The starting design was a 77-residue helical minibinder that laid its second and third helices against a helical stretch of the target, a PspA/IM30 family protein from Chloroflexota. All structures and binding effects described here were predicted by computation, and none was measured.

Target sequence: MDLLKKIETLLNAAARSKLPRRERHTILDEEEEKILAEIRQALADVETQERILASRIKEEKTQAAAAAERGNLTDRQTHERRAFELERQLERESLQAINIEEKLAALEEKLALAKEAVEKEAHKATERQAEADKVLNQQPDPTPAASAPPAPPQPRKKDISARKSRLSG

Starting binder sequence: MSERERKDEEFLKEMLPKLKEVKEEIKSGGSDAELLLRIRAILRRIRSADVSPKVKSKLISIAKALLIKVIKEMRRR

Predicted complex (target, then binder):
Amino acid sequence: MDLLKKIETLLNAAARSKLPRRERHTILDEEEEKILAEIRQALADVETQERILASRIKEEKTQAAAAAERGNLTDRQTHERRAFELERQLERESLQAINIEEKLAALEEKLALAKEAVEKEAHKATERQAEADKVLNQQPDPTPAASAPPAPPQPRKKDISARKSRLSG
Amino acid sequence: MSERERKDEEFLKEMLPKLKEVKEEIKSGGSDAELLLRIRAILRRIRSADVSPKVKSKLISIAKALLIKVIKEMRRR
């Protein structure tokens, strides 16, 4: 319900941005990470309810058997009805948990793949920068222009801006 | 192989037999509530494992199919 909508929101966020322009390589922001933690906690809460319900079902069935051994049909029927109601509740909780867990697993797979892709692109960018720096440091400057300008190579016009951006790290 | 791939393979060897045992117990008419809790314990083990997300997703899909079978049996009663 509300949880499934939150999972879909996170799936859209993961698909929306493959290469963030920000300086950090994160797939989800802080608010989205908090939503993810909330979803994980909700799943844990449902699992706790499942354990409680299963224990109560077992106890009601034990009490029904004890009542049957005493010949107390009224008590037997009361405990059997309670166990049946608890089983229906367990079914509902379990269906909710299955849907949440499947969606959450799919989300976590997409996040892991997106993270791998971002890290791979960051590694390639680092390699390209290092290779460019090698070329800049190795290259002598004899560029045979068509006709030599009379001045030595001056960083002029756009070249002034390009020269600033060519700072070696 | 890589250490990650070795961990993945070892985890699959651990978990697939457990899922197979649950599957066989469903066929033999085991207790629905106890089977549900066993599948939940398996899912918790899978979530906490240090293995690749693809291995986790595969195992979760199998466990989900078994859980749905258990729930359907509970509904028929």
């Amino acid at each position: 319900m509300d949880l499934l909508k939150k999972i879909e929101t996170l799936l859209n966020a993961a698909a929306r941005s493959k290469l963030p322009r920000r300086e950090r390589h994160t797939i989800l922001d802080e608010e989205e990470e908090k939503i993810l933690a909330e979803i994980r906690q909700a799943l844990a809460d449902v699992e706790t309810q499942e354990r409680i319900l299963a224990s109560r079902i077992k106890e009601e069935k034990t009490q029904a058997a004890a009542a049957a051994e005493r010949g107390n049909l009224t008590d037997r029927q009361t405990h059997e009805r309670r166990a049946f109601e608890l089983e229906r509740q367990l079914e509902r909780e379990s269906l909710q948990a299955i849907n949440i867990e499947e969606k959450l697993a799919a989300l976590e797979e997409k996040l892991a793949l997106a993270k791998e892709a971002v890290e791979k692109e960051a590694h390639k960018a680092t390699e390209r920068q290092a290779e460019a720096d090698k070329v800049l440091n190795q290259q002598p400057d004899p560029t045979p222009a068509a006709s030599a300008p009379p001045a030595p190579p001056q960083p002029r016009k756009k070249d002034i801006s390009a020269r600033k951006s060519r700072l070696s790290g | 192989m890589s250490e990650r791939e070795r961990k993945d393979e070892e985890f699959l060897k651990e978990m697939l037999p457990k899922l197979k045992e649950v599957k066989e117990e469903i066929k033999s008419g085991g207790s629905d509530a106890e089977l549900l809790l066993r599948i939940r314990a398996i899912l918790r083990r899978i979530r906490s494992a240090d293995v690749s997300p693809k291995v986790k997703s595969k195992l979760i899909s199998i466990a989900k199919a078994l859980l749905i079978k258990v729930i359907k049996e509970m509904r028929r009663r």

On the binder's second helix, Leu36 and Leu37 covered a target patch made of Glu50, Arg51, Ala54 and Leu90. Further along, binder Arg40 formed salt bridges with target Glu50 and Glu101, and binder Arg47 with target Glu47 and Glu101. On the third helix, Lys64 paired with target Glu102, while Leu67, Ile71, Met74 and Arg75 followed the target's surface from Ile98 back to Glu91. Each variant carried one binder mutation and was compared with the baseline, the best design up to that point.

I68V ranked better than the starting design. On the third helix, isoleucine and valine alike only grazed target Ile98, so the contacts did not explain the gain from removing one carbon. Val68 became part of the baseline.

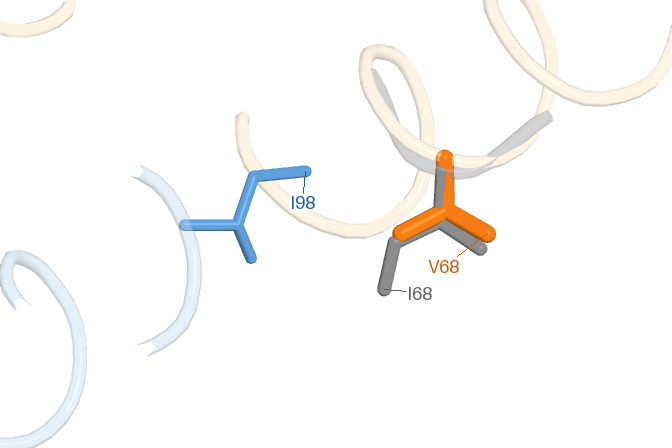
The I68V mutation beside target Ile98, with the old side chain in gray, the new one in orange and target residues in blue. Here and below, any dashes link polar atoms that lie close in one sampled model; the text follows the consensus of the predictions, so the two can differ.

L36I gave a predicted gain and was carried forward. Both side chains rested on target Leu90 from the second helix, but new contacts appeared on the third: binder Ile60 met target Glu102, and binder Leu67 met target Ser94. Isoleucine has the same atoms as leucine but branches closer to the backbone, and that shape may have let the whole binder settle differently.

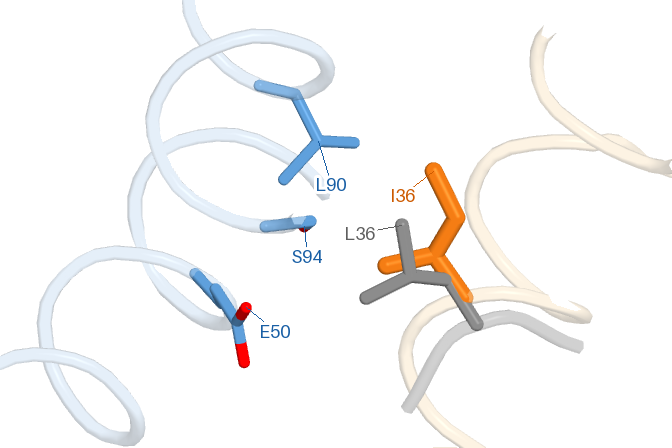
The L36I mutation with target Glu50, Leu90 and Ser94.

R40Y ranked far worse. Arg40 had lain against target Glu47 while forming salt bridges with Glu50 and Glu101. With tyrosine, the binder could not be placed reliably, so there were no new contacts to interpret. A rigid, neutral ring was probably a poor substitute for a flexible positive group among these acidic residues.

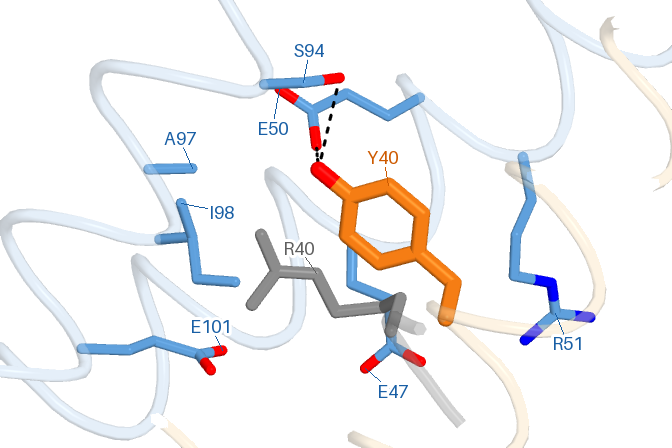
The R40Y mutation with nearby target residues, including Glu47, Glu50 and Glu101.

K64Y was predicted to be harmful. Lys64 had done several jobs from the third helix, resting on target Ile98, hydrogen bonding to Asn99 and forming a salt bridge with Glu102. Tyrosine merely leaned on Glu102, and contacts were both gained and lost elsewhere. Lysine's greasy stem and charged tip seem well matched to a spot where hydrophobic and acidic residues adjoin.

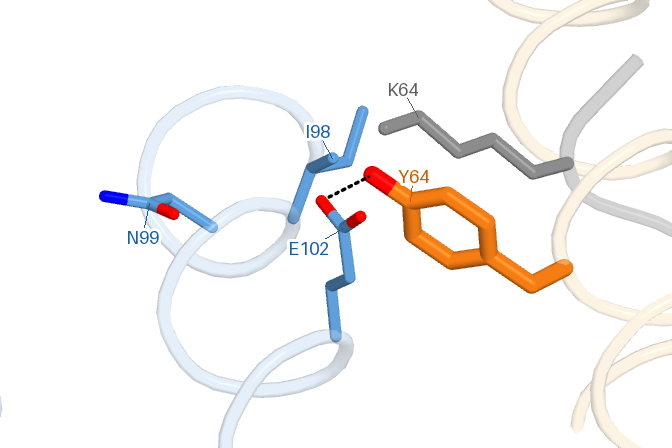
The K64Y mutation with target Ile98, Asn99 and Glu102.

R47M produced a large predicted loss. Methionine still reached target Glu101 from the second helix, but it could not reproduce arginine's salt bridge, and binder Arg40 also lost its contact with target Glu47. A long side chain alone was apparently not enough here.

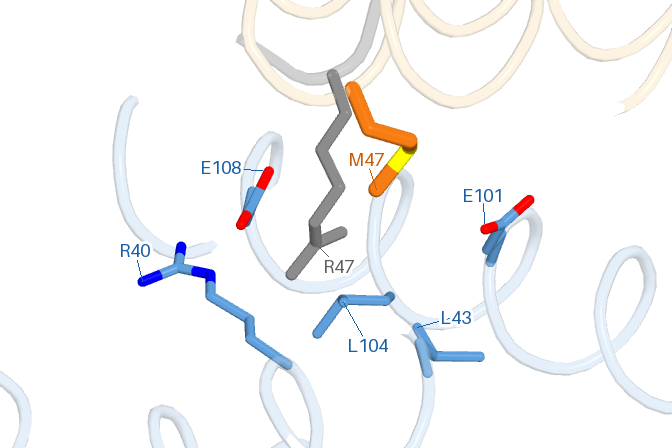
The R47M mutation with the target's Arg40, Leu43, Glu101, Leu104 and Glu108.

With A33G, computed binding went down sharply. Ala33, on the second helix, had only brushed target Ala54, Ile57 and Leu90, and glycine kept the light contacts except the one with Ile57. So small a change hardly accounts for the result. Glycine's flexibility tends to destabilize helices, which may have mattered as much as the missing methyl group.

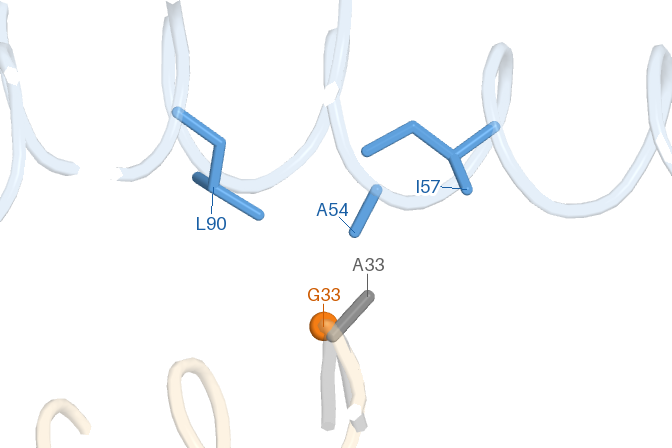
The A33G mutation with target Ala54, Ile57 and Leu90.

M74I was predicted to be harmless, ranking about level with the baseline, and was not adopted. Near the end of the third helix, methionine had packed against target Glu87 and Glu91, whereas isoleucine just skimmed Arg88 and Glu91. Close packing at this position therefore seemed dispensable.

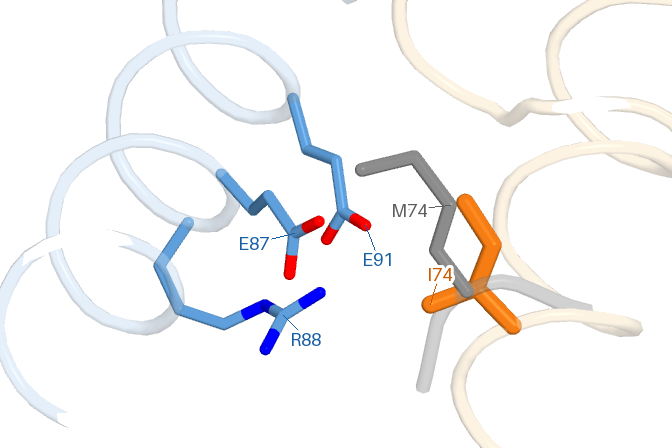
The M74I mutation with target Glu87, Arg88 and Glu91.

L37I was expected to be a stronger binder, and Ile37 joined Ile36 and Val68 in the baseline. Leucine had reached from the second helix to target Glu50, Arg51 and Ala54, while isoleucine kept Glu50 and Ala54 and let go of Arg51. The more compact shape may have fitted better over the small alanine. A design can rank better while touching less of its target.

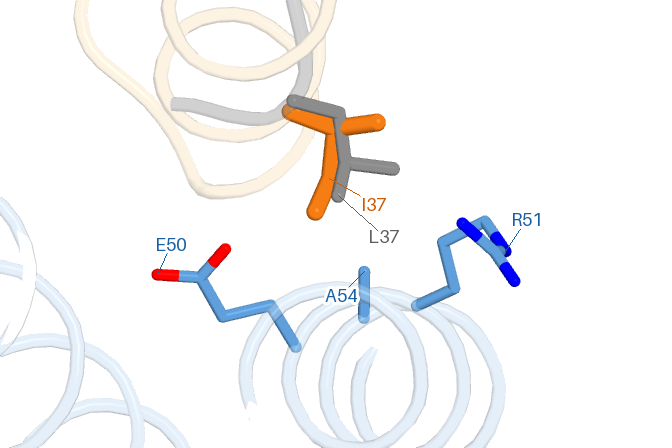
The L37I mutation with target Glu50, Arg51 and Ala54.

R47K ranked far worse. In this baseline, Arg47 bridged to both target Glu47 and Glu101, but lysine held only Glu101. Among other shifts, binder Leu43 came away from target Ile98 and Glu101, and binder Ile60 from Glu102. Since the charge was unchanged, the loss suggests a need for arginine's reach and its broad guanidinium group, which can engage two carboxylates at once.

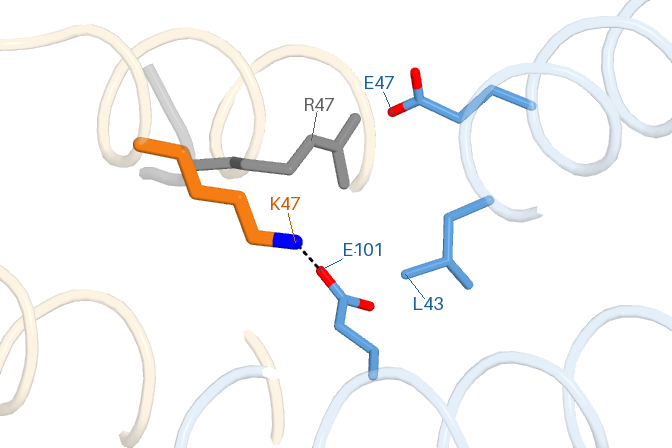
The R47K mutation with the target's Leu43, Glu47 and Glu101.

L67F gave a predicted loss. Leucine had sat on target Ser94 and Ile98 in the middle of the third helix, and phenylalanine kept both while adding Leu95. However, binder Lys64 lost its hydrogen bond to target Asn99, and binder Arg40 and Ile60 lost their packing on Glu47 and Glu102, respectively. The larger ring may have nudged its neighbors out of place, a cost that a new salt bridge from binder Glu34 to target Lys58 did not offset.

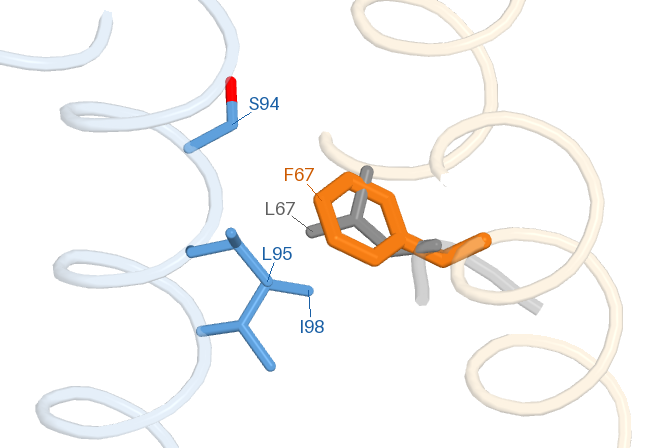
The L67F mutation with target Ser94, Leu95 and Ile98.

R47H was expected to be a much weaker binder. Arginine's salt bridges to target Glu47 and Glu101 disappeared, and histidine lay against Glu102 and Ala105 instead. The pose shifted too, taking binder Ile36 off target Leu90 and binder Ile37 off Ala54. Histidine is shorter and usually uncharged at neutral pH, so, like methionine and lysine, it probably could not hold the acidic site as arginine did.

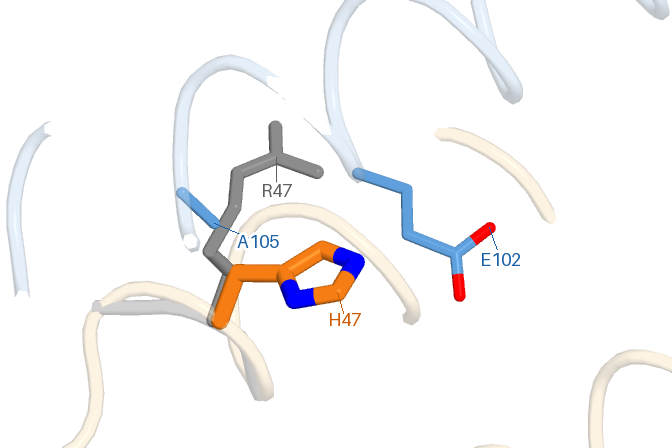
The R47H mutation with target Glu102 and Ala105, showing the old binder laid onto the new pose.

I71A sent computed binding steeply down. From the third helix, alanine still contacted target Glu91 and Leu95, just as isoleucine had, so the list of partners offered no explanation. The likely difference was how much they were covered, since a methyl group buries far less hydrophobic surface than isoleucine does.

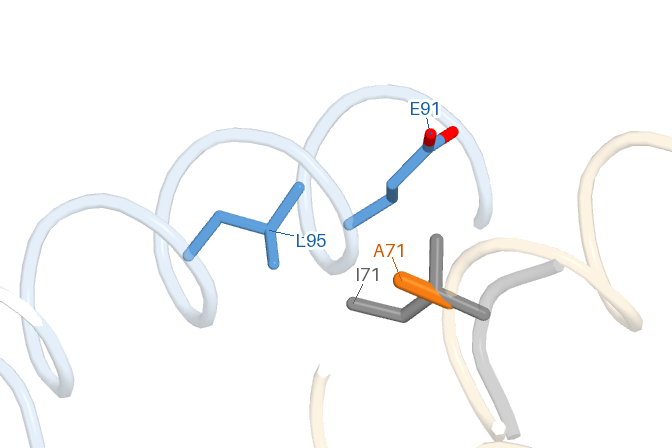
The I71A mutation with target Glu91 and Leu95.

I71K was predicted to be very harmful. Isoleucine had packed on target Glu91 and Leu95, but the lysine variant yielded no trustworthy arrangement of the complex. A nearby glutamate was evidently no guarantee that a positive charge would help. Together with the alanine result, this suggests that the position needs a substantial nonpolar side chain against Leu95.

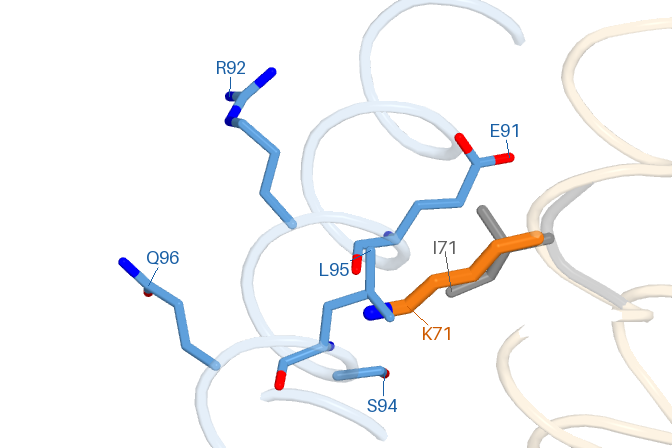
The I71K mutation with target residues including Glu91, Ser94 and Leu95, showing the variant laid onto the earlier design's pose.

R40K ranked worse. Lysine kept the salt bridge to target Glu50 and packed on Glu50 and Ser94, but gave up arginine's bridge to Glu101 and its contact with Glu47. Binder Leu43 also left Glu101. The loss was smaller than with tyrosine, consistent with charge supplying part of what this position needs and arginine's ability to span two target helices supplying more.

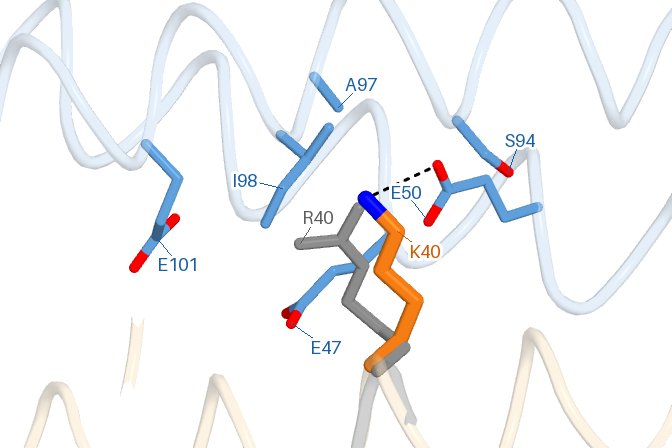
The R40K mutation with nearby target residues, including Glu47, Glu50, Ser94 and Glu101.

With M74F, computed binding went down. Methionine had rested on target Glu87, while phenylalanine made only glancing contact with Arg88 and Glu91. Isoleucine had done the same without penalty in an earlier baseline, so looser packing alone is an unlikely cause. The ring's bulk may have been responsible, perhaps through a shift that brought binder Asp32 near the like-charged target Glu91.

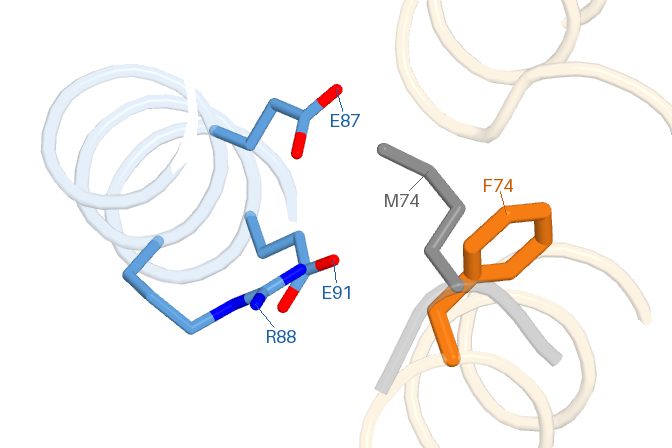
The M74F mutation with target Glu87, Arg88 and Glu91.

I36L, which restored the original residue, gave a large predicted loss. Leucine kept target Leu90 and added Ser94, yet binder Ile60 parted from target Glu102 and binder Leu67 from Ser94. These were the very contacts that L36I had brought in. The reversal supports the idea that side-chain shape at position 36 influenced how the third helix sat.

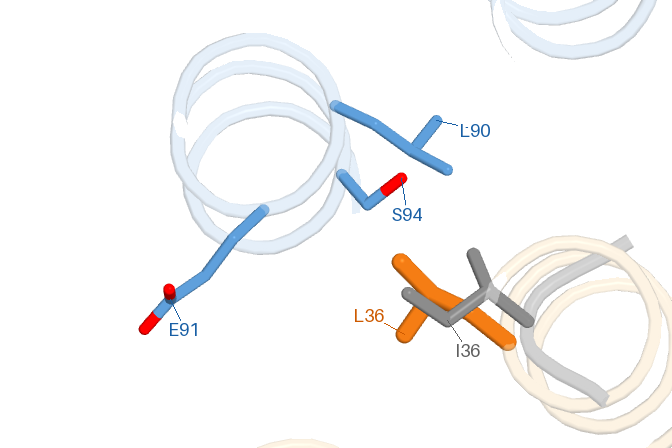
The I36L mutation with target Leu90, Glu91 and Ser94.

R75V ranked far worse. At the end of the third helix, Arg75 had formed a salt bridge with target Glu91, despite lying near the positively charged Arg88. No dependable pose emerged with valine, leaving the structural cause uncertain. Removing the bridge plausibly cost more than relieving the repulsion could return.

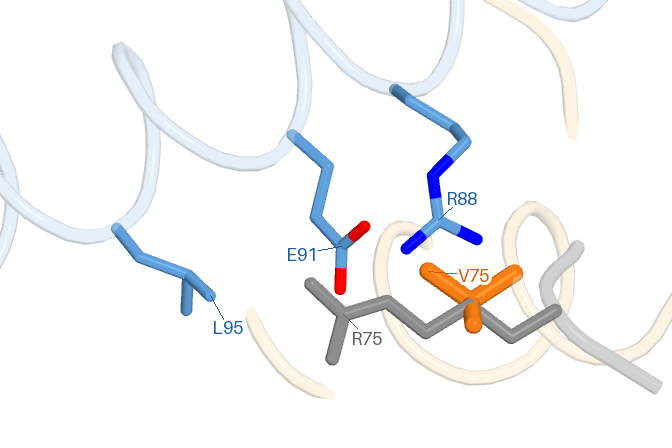
The R75V mutation with target Arg88, Glu91 and Leu95.

The best design overall combined I68V, L36I and L37I. It ranked far better than the starting design, and its interface was predicted with confidence.

Final binder sequence: MSERERKDEEFLKEMLPKLKEVKEEIKSGGSDAELIIRIRAILRRIRSADVSPKVKSKLISIAKALLVKVIKEMRRR

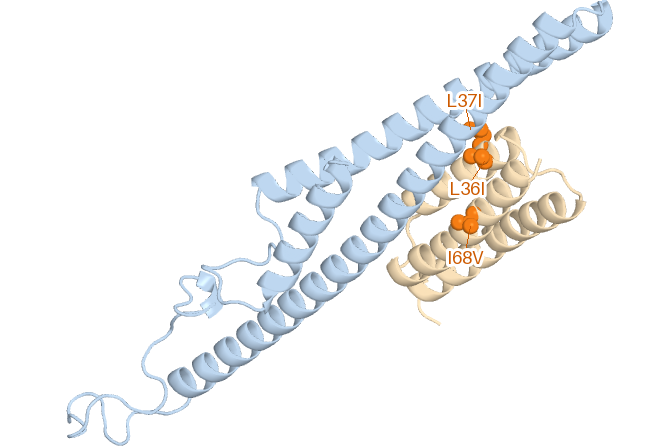
The whole final complex, with the target in pale blue, the binder in pale orange and side chains that differ from the start as orange spheres.

For this target, the predictions favor a binder that covers a hydrophobic strip and pairs positive side chains with the surrounding glutamates. On the binder's second helix, they favor arginine at position 40, bridging target Glu50 and Glu101, and at position 47, bridging target Glu47 and Glu101. On the third helix, they favor Lys64 against target Ile98, Asn99 and Glu102, and Arg75 against target Glu91.

The nonpolar positions call for moderate size and the proper shape: binder Ile36 on target Leu90, Ile37 over target Ala54, Leu67 on target Ser94 and Ile98, and Ile71 on target Leu95. At the margins, the predictions prefer alanine at 33 and valine at 68, and accept methionine or isoleucine at 74. They argue against aromatic rings at 40, 47, 64, 67 and 74, glycine at 33, a tiny or charged residue at 71, and valine at 75. They also warn against treating lysine as a stand-in for arginine at 40 or 47, where the same charge did not preserve the same salt bridges.